Engineer: The target is a YbgC/FadM family acyl-CoA thioesterase from Alphaproteobacteria: MNNNFENLDGSITGDKHFYRLRVFYEDTDSGQIVYHTNYLKYFERARSSLLNLLKIDQLNLKKEFDIILVVKKVDVNWYKSAKLNDKLVIETCLKYAKNSSITLNQIAFKYDSNNHEHELLVSGVIQIVAINSQNKVRRMNSILNHKFFQNKS

The starting design is an 88-residue minibinder: PKLLTFNSAEEFEAYAKKNKSKDSTSDNFKAALKFARKLIKKGLALSKSKDLFYMLSYDEAEDGSASVDVGVEFPDITVVGSAKKKAN

Computed backbone of the complex, before any changes:
Amino acid sequence: MNNNFENLDGSITGDKHFYRLRVFYEDTDSGQIVYHTNYLKYFERARSSLLNLLKIDQLNLKKEFDIILVVKKVDVNWYKSAKLNDKLVIETCLKYAKNSSITLNQIAFKYDSNNHEHELLVSGVIQIVAINSQNKVRRMNSILNHKFFQNKS
Amino acid sequence: PKLLTFNSAEEFEAYAKKNKSKDSTSDNFKAALKFARKLIKKGLALSKSKDLFYMLSYDEAEDGSASVDVGVEFPDITVVGSAKKKAN
Repeated sequence: MNNNFENLDGSITGDKHFYRLRVFYEDTDSGQIVYHTNYLKYFERARSSLLNLLKIDQLNLKKEFDIILVVKKVDVNWYKSAKLNDKLVIETCLKYAKNSSITLNQIAFKYDSNNHEHELLVSGVIQIVAINSQNKVRRMNSILNHKFFQNKS
Repeated sequence: PKLLTFNSAEEFEAYAKKNKSKDSTSDNFKAALKFARKLIKKGLALSKSKDLFYMLSYDEAEDGSASVDVGVEFPDITVVGSAKKKAN
């Protein structure tokens, strides 16, 4: 399919994926700051966009292989919060991969057109596992067969 | 972690010069800026335009290892590169 929706899924630079978004009213606590848990939604959007960019179709994983990717563990630090209309960049990279899981670093920055260094808002370590319909863990390396998800040596 | 962007080679050079002279700037970050300079020069040699936007992502781990990822976008081409320094 011709991709007239360039940048919907972000971009890969080196070993990292970058996903851009703008803070909408629904993300905020009555139009003020982004509520803490909504950063996890931003991280999820970034992960889903990365998979799509890498041609890993989550619907196909479920239908063809009986596999769902789920978050097992999240460890997040909130340093500062964004406000309505702020432009954010979500950075995702592999921390390490194991046979049945991957662990990602995900970081939210506030883009500021008046600065070269962008503001660190939130950092997270997210563990993803593959499970089947019987809630049994599946091997990850046969599912996420892309260099983005391979340990560096 | 740091995320940096620049809209011109001049903006990058001014930032890099200021940070090169600071004692608080780590040797790993100075090396990352040096790597980024090389990629900008490569892109300028390949592109028909001097209009650019680039992004530099730098990470430093507790074990002293560090990495940098650089993307330089010109209207006609994009140049990408990465560098890493292992711990000890």

Analyst: The structures and effects on binding are all computed, so they are presumably reasonable guesses rather than measurements.

Engineer: The first step makes E11->H and Y15->V in the binder's first helix. Both original residues rest against target H116, and Y15 also hydrogen-bonds to target E117. Is the predicted effect on affinity positive, negative or null?

Analyst: Negative, so the starting design remains the running best. The variant cannot be placed on the target with confidence, leaving its contacts unknown. Valine lacks tyrosine's reach and hydroxyl, which may matter, but either substitution could be responsible.

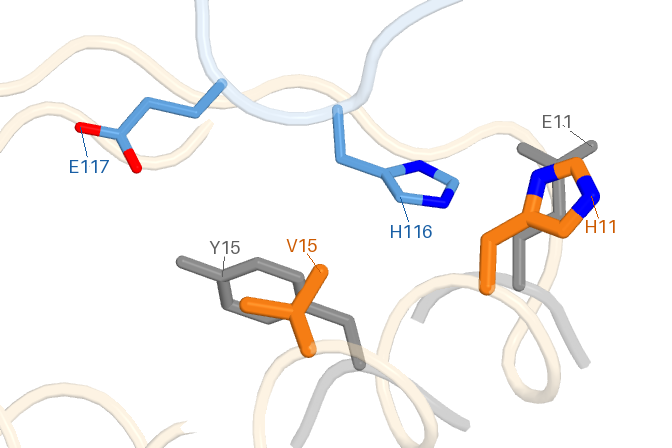
Binder Y15->V and E11->H near target H116 and E117, with old side chains gray, new ones orange and target residues blue. In every panel, a dashed line is a polar contact in that particular model; a bond that most other predictions lack is treated as absent in the text.

Engineer: Next come binder A61->N and D69->T. A61 has no stable target contact. D69, on the third strand, touches target G14, forms a salt bridge with target K16 and hydrogen-bonds to the backbone of target D15, close to that residue's negative charge. Does predicted binding rise?

Analyst: Yes, it rises, and both substitutions are carried forward. T69 lies against target T13 and K16 and hydrogen-bonds to D15. Binder M55 also reaches target T13, and binder E62 gains a salt bridge with target K95. Relieving the repulsion from D15 plausibly outweighs the lost bridge to K16, though this step does not separate the two substitutions.

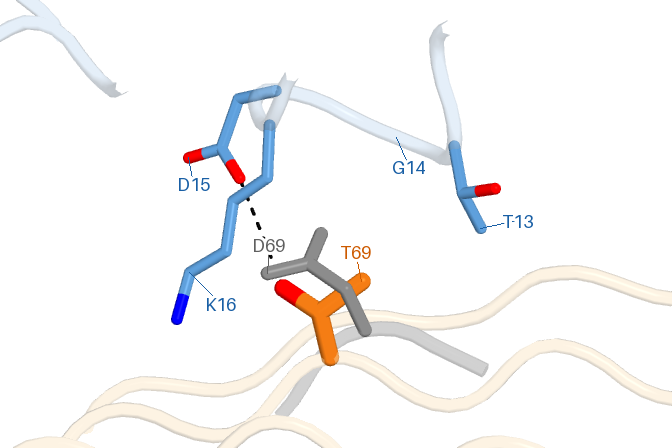
Binder D69->T with target T13, G14, D15 and K16.

Engineer: Binder M55, on the second strand, now touches target T13 and F18. How does M55->I affect the computed favourability of binding?

Analyst: It goes down, and the running best stands. I55 keeps F18 but loses T13. Isoleucine is shorter and branches near the backbone, so in this setting it probably cannot span the same surface as flexible methionine.

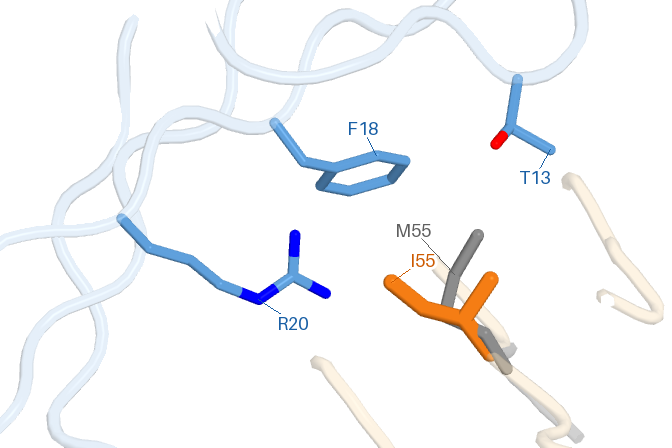
Binder M55->I with target T13, F18 and R20.

Engineer: Binder N7 sits in a loop, with no lasting target contact. Is the N7->D version predicted to be a better binder than the running best?

Analyst: No, a poorer one, so N7 stays. D7 makes no lasting contact either. The substitution adds a negative charge, but the contacts do not explain the decline.

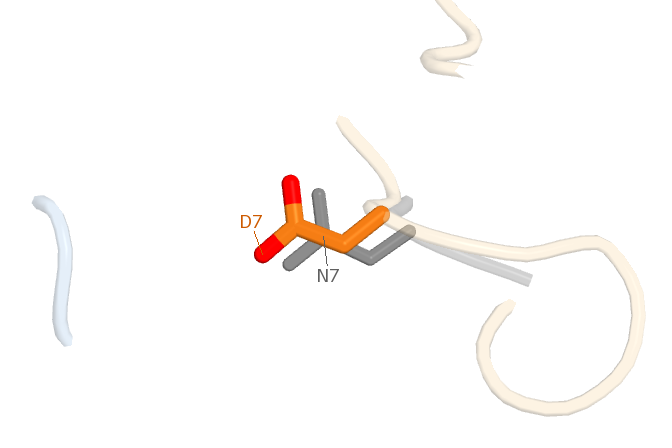
Binder N7->D, with no target residue close enough to draw.

Engineer: Binder T5, on the first strand, pairs backbone to backbone with target H116, and both touches and hydrogen-bonds to target H118. Is the T5->H variant expected to bind worse?

Analyst: Yes, far worse, and it is dropped. H5 retains the backbone bonding and still touches H118, but the hydrogen bond to H118 disappears. Threonine's small side chain seems to put its hydroxyl just where that bond needs it, a geometry the larger histidine ring may be unable to copy.

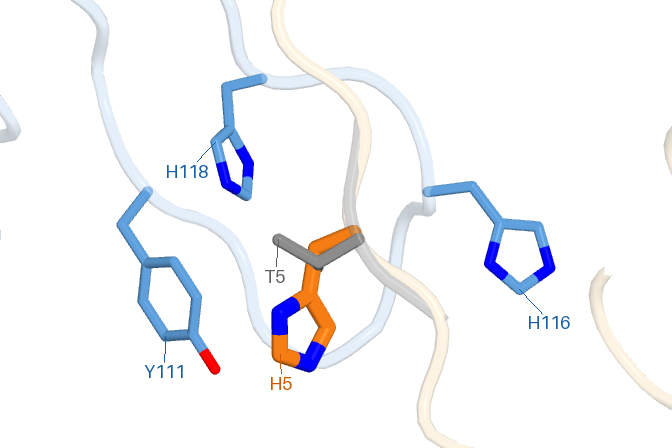
Binder T5->H with target Y111, H116 and H118.

Engineer: Binder Y54, on the second strand, does not consistently touch the target. Is the modelled effect of Y54->I on affinity positive, negative or null?

Analyst: Positive, and I54 joins the running best. It makes no consistent target contact either, and binder S57 loses its contact with target F18, so the interface offers no clear explanation. Isoleucine generally suits strands and might help the binder's own fold, but that is conjecture.

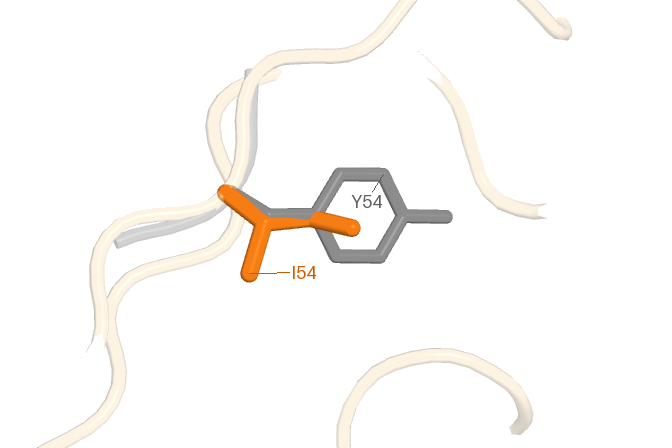
Binder Y54->I, with no target residue near enough to show.

Engineer: Binder N19, in the first helix, has no regular partner on the target. Does predicted binding rise after N19->E?

Analyst: No, it stays about flat, and N19 is retained. E19 finds no partner either, which may be why the added charge matters little.

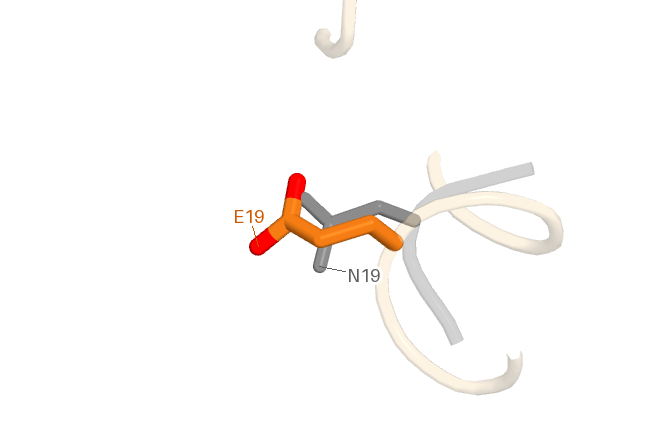
Binder N19->E, with no target residue within drawing range.

Engineer: This step combines binder P1->E, K2->N and V80->S. At the chain's tip, P1 nestles against target I107 and L120, while K2 forms a salt bridge with target E117. V80, on the fourth strand, touches target T13. What happens to the computed favourability of binding?

Analyst: It drops sharply, and none is kept. E1 holds I107 but loses L120, N2 gives up the salt bridge and only grazes target F109, and S80 just brushes target T13 and G14. Binder M55 also loses T13, although binder Y15 and S57 gain packing against target E117 and F18 respectively. Losing nonpolar contact along with a charge pair is a likely cause, with each substitution's share unknown.

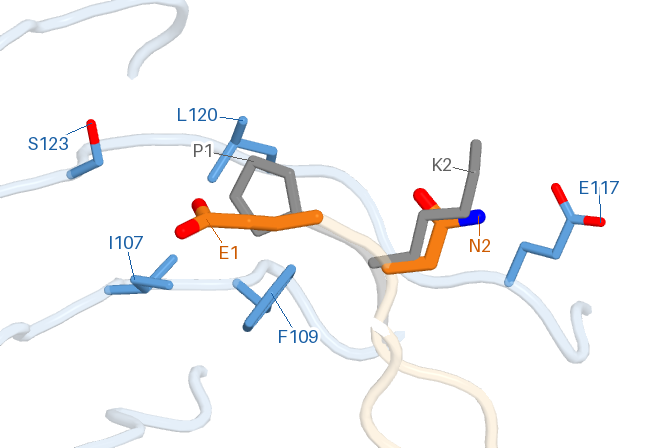
Binder P1->E and K2->N with target I107, F109, E117 and L120.

Engineer: Back to binder T5, with its backbone pairing to target H116 and hydrogen bond to target H118. Is the T5->V version expected to outperform the running best?

Analyst: No, it is predicted to bind more poorly, so threonine stays. V5 preserves the backbone bonding and the packing against H118, but not the hydrogen bond to it. Valine is nearly threonine's shape with a methyl replacing the hydroxyl, so this points to the hydroxyl itself as useful.

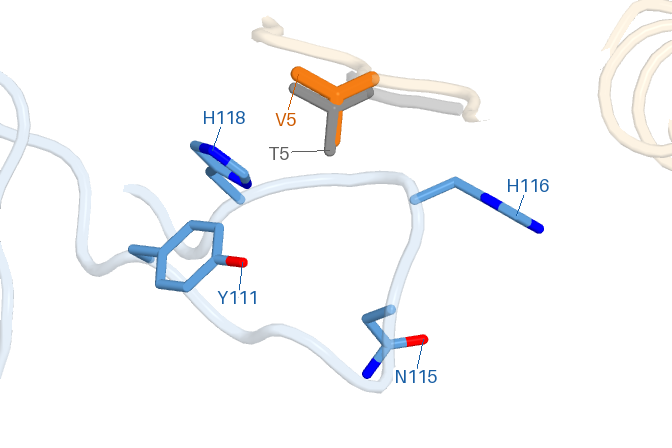
Binder T5->V with target Y111, N115, H116 and H118.

Engineer: Its neighbour on the binder's first strand, F6, leans on target H116. Is the F6->N variant predicted to bind worse?

Analyst: Yes, worse, and F6 remains. N6 still touches H116 and even hydrogen-bonds to it, but binder T5 loses a backbone hydrogen bond to that same histidine. The phenyl ring may offer a broad surface that settles H116 in place, which a new polar bond does not replace.

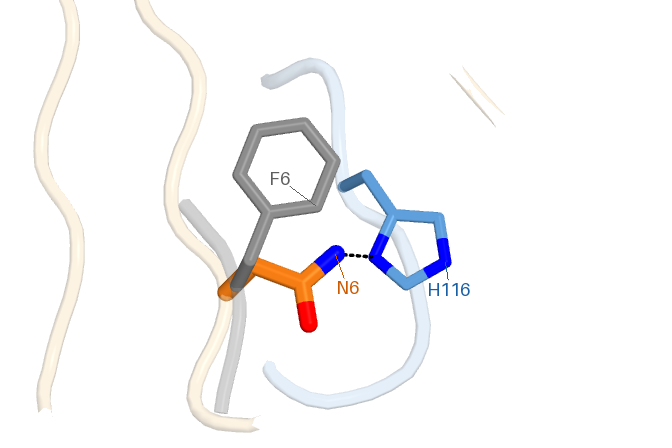
Binder F6->N with target H116.

Engineer: Now take binder T5->Y, S57->E and T69->I together. T5 bonds to target H116 and H118. S57, on the second strand, hydrogen-bonds to target K16 and E91. T69 touches target T13 and K16 and bonds to D15. Is the predicted effect on affinity positive, negative or null?

Analyst: Strongly negative, so the running best is unchanged. Y5 spreads over target F18, V89, Y111 and H118 and bonds to E91, but loses the hydrogen bond to H118. E57 forms a salt bridge with K16, while I69 only skims target T13 and G14. The binder shifts: its N7 and E11 reach target Y111, but its P1 leaves target I107 and L120, and its L3 leaves target V89. Bulky tyrosine may lever the strand's tip away, though any of the substitutions could contribute.

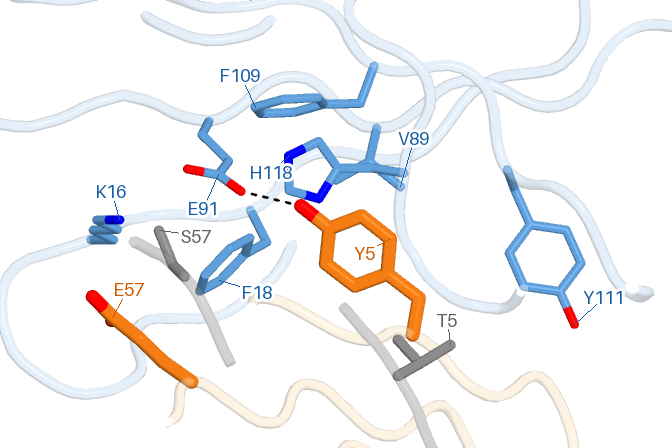
Binder T5->Y and S57->E with target K16, F18, V89, E91, Y111 and H118.

Engineer: Next are binder K2->Q, L3->E and T69->W. K2 pairs with target E117. L3 sits against target V89, F109 and H118, bonding backbone to backbone with H118. T69 meets target T13, D15 and K16. Does modelled binding rise?

Analyst: No, it falls steeply, and all are discarded. No reliable bound arrangement emerges, so there are no new contacts to read. Putting glutamate's charge into leucine's largely nonpolar site is a plausible cause, but so are removing lysine's charge and adding tryptophan's bulk.

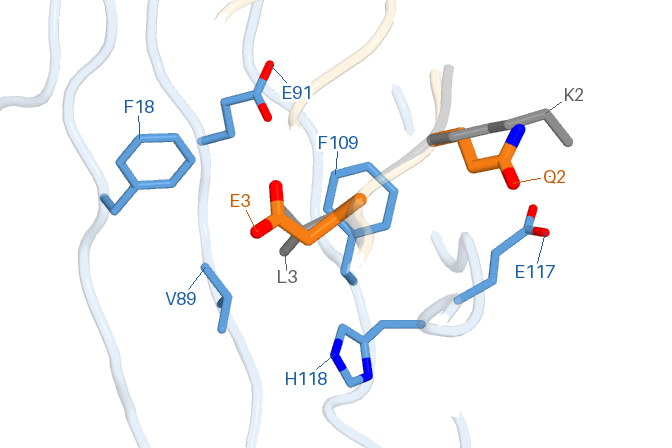
Binder L3->E and K2->Q, laid onto the earlier design's pose, with target F18, V89, E91, F109, E117 and H118.

Engineer: Binder N19->E returns, now with V79->I on the fourth strand. Neither original residue has a persistent target contact. How is the predicted favourability of binding affected?

Analyst: It is essentially unaffected, and neither is adopted here. E19 and I79 do not engage the target. Binder T69 loses its hydrogen bond to target D15, which hints that this bond is not critical.

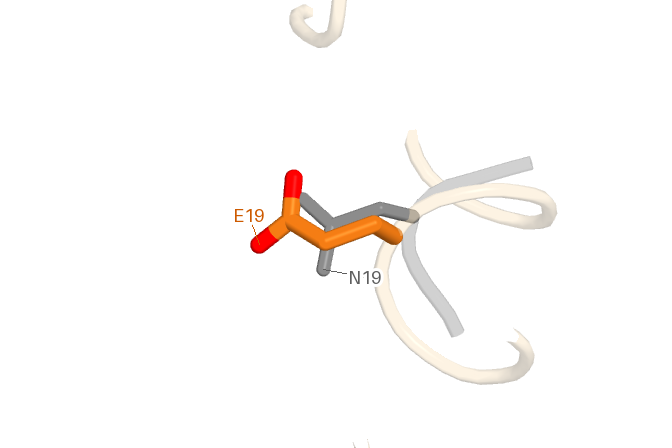
Binder N19->E, with no target residue close enough to appear.

Engineer: Binder T25, in a loop, and F35, in the second helix, also lack stable target contacts. Is the version with T25->V and F35->L predicted to bind better than the running best?

Analyst: No, they are about on par, and the running best stands. Neither replacement gains a contact, so these positions seem to tolerate the changes.

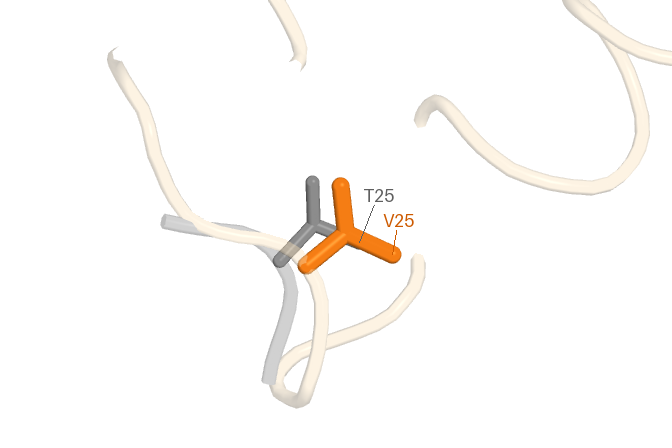
Binder T25->V, with no target residue near enough to draw.

Engineer: Consider binder L46->K, in the second helix, with M55->I and V79->I. Of the original residues, only M55 consistently touches the target, at T13 and F18. Is this variant expected to bind worse?

Analyst: No, better, and all three enter the running best. K46 and I79 make no stable target contact, and I55 touches only F18. Binder L3 gains contact with target F18, while binder S57 loses its hydrogen bond to target K16. Closer packing around F18 might help. Yet M55->I alone is unfavourable in an earlier step, and V79->I with N19->E is neutral, so the gain may depend on K46, the neighbouring I54 or the combination.

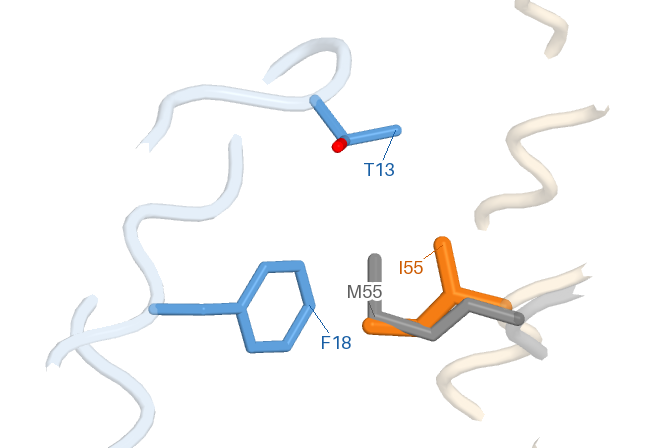
Binder M55->I with target T13 and F18.

Engineer: Binder F6 and Y15 both rest on target H116, and Y15 hydrogen-bonds to target E117. Is the computed effect of F6->T with Y15->T on affinity positive, negative or null?

Analyst: Negative, so both rings stay. T6 still touches H116, but T15 scarcely reaches it and has no bond to E117. Binder K2 loses its packing against E117, although binder S57 regains its bond to target K16. Short side chains probably cover H116 and E117 less well than the aromatic pair.

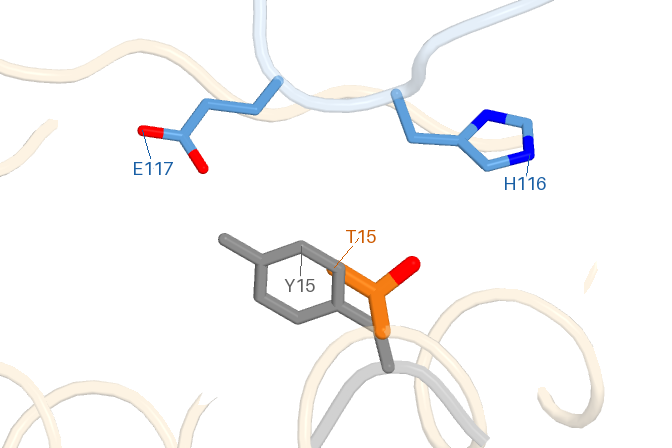
Binder Y15->T with target H116 and E117.

Engineer: Binder K2 lies along target E117 and forms a salt bridge with it, while binder F6 touches target H116. Does predicted binding rise after K2->W with F6->L?

Analyst: No, it falls, and neither is kept. W2 makes only glancing contact with target F109 and E117. L6 still touches H116, and binder Y15 gains packing against E117. The missing salt bridge is a reasonable suspect, though losing the ring at position 6 may also count.

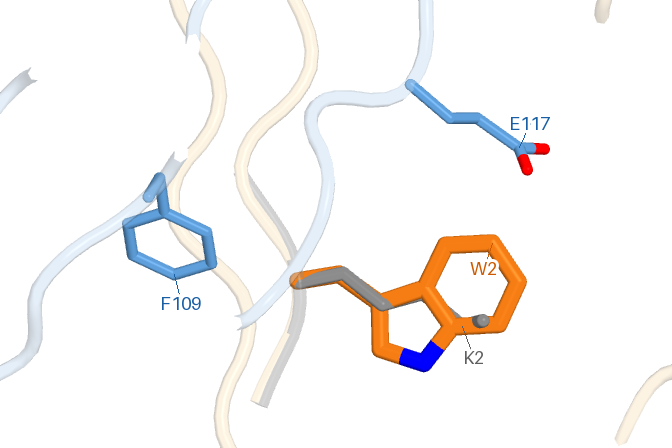
Binder K2->W with target F109 and E117.

Engineer: Which design is best overall?

Analyst: The one carrying L46->K, Y54->I, M55->I, A61->N, D69->T and V79->I. It is predicted to bind far better than the start, with a confidently modelled interface: PKLLTFNSAEEFEAYAKKNKSKDSTSDNFKAALKFARKLIKKGLAKSKSKDLFIILSYDENEDGSASVTVGVEFPDITIVGSAKKKAN

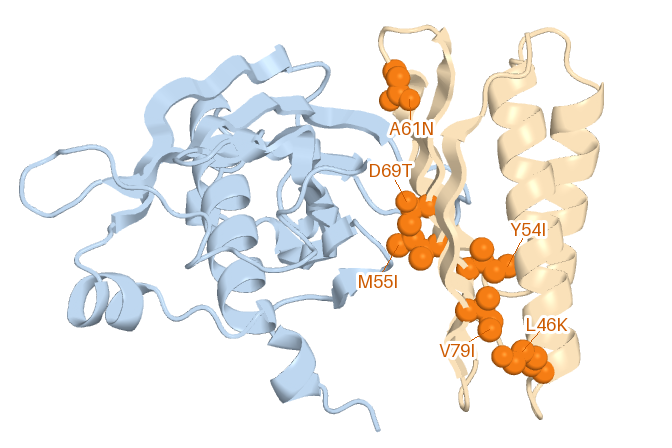
The whole final complex, with the target pale blue, the binder pale orange and side chains that differ from the start as orange spheres.

Engineer: What does this target want from a binder?

Analyst: The predictions favour a first strand that pairs its backbone with target H116 and H118. The clearest side-chain preferences are threonine at binder position 5, hydrogen-bonding to H118, and phenylalanine at 6, against H116. Combined substitutions also suggest keeping binder P1 on target I107 and L120, a positive binder K2 beside target E117, a nonpolar binder L3 among target F18, V89 and F109, and an aromatic binder Y15 reaching target H116 and E117.

On the other strands, the favoured design puts nonpolar I55 and V80 against target F18 and T13 respectively, S57 by target E91, D59 opposite target K16, and a small, neutral T69 beside target D15. The predictions argue against an acid next to D15, charges in the nonpolar sites, smaller residues around H116, and bulk or a missing hydroxyl at binder position 5. They give little reason to chase new contacts at the cost of those the first strand already makes.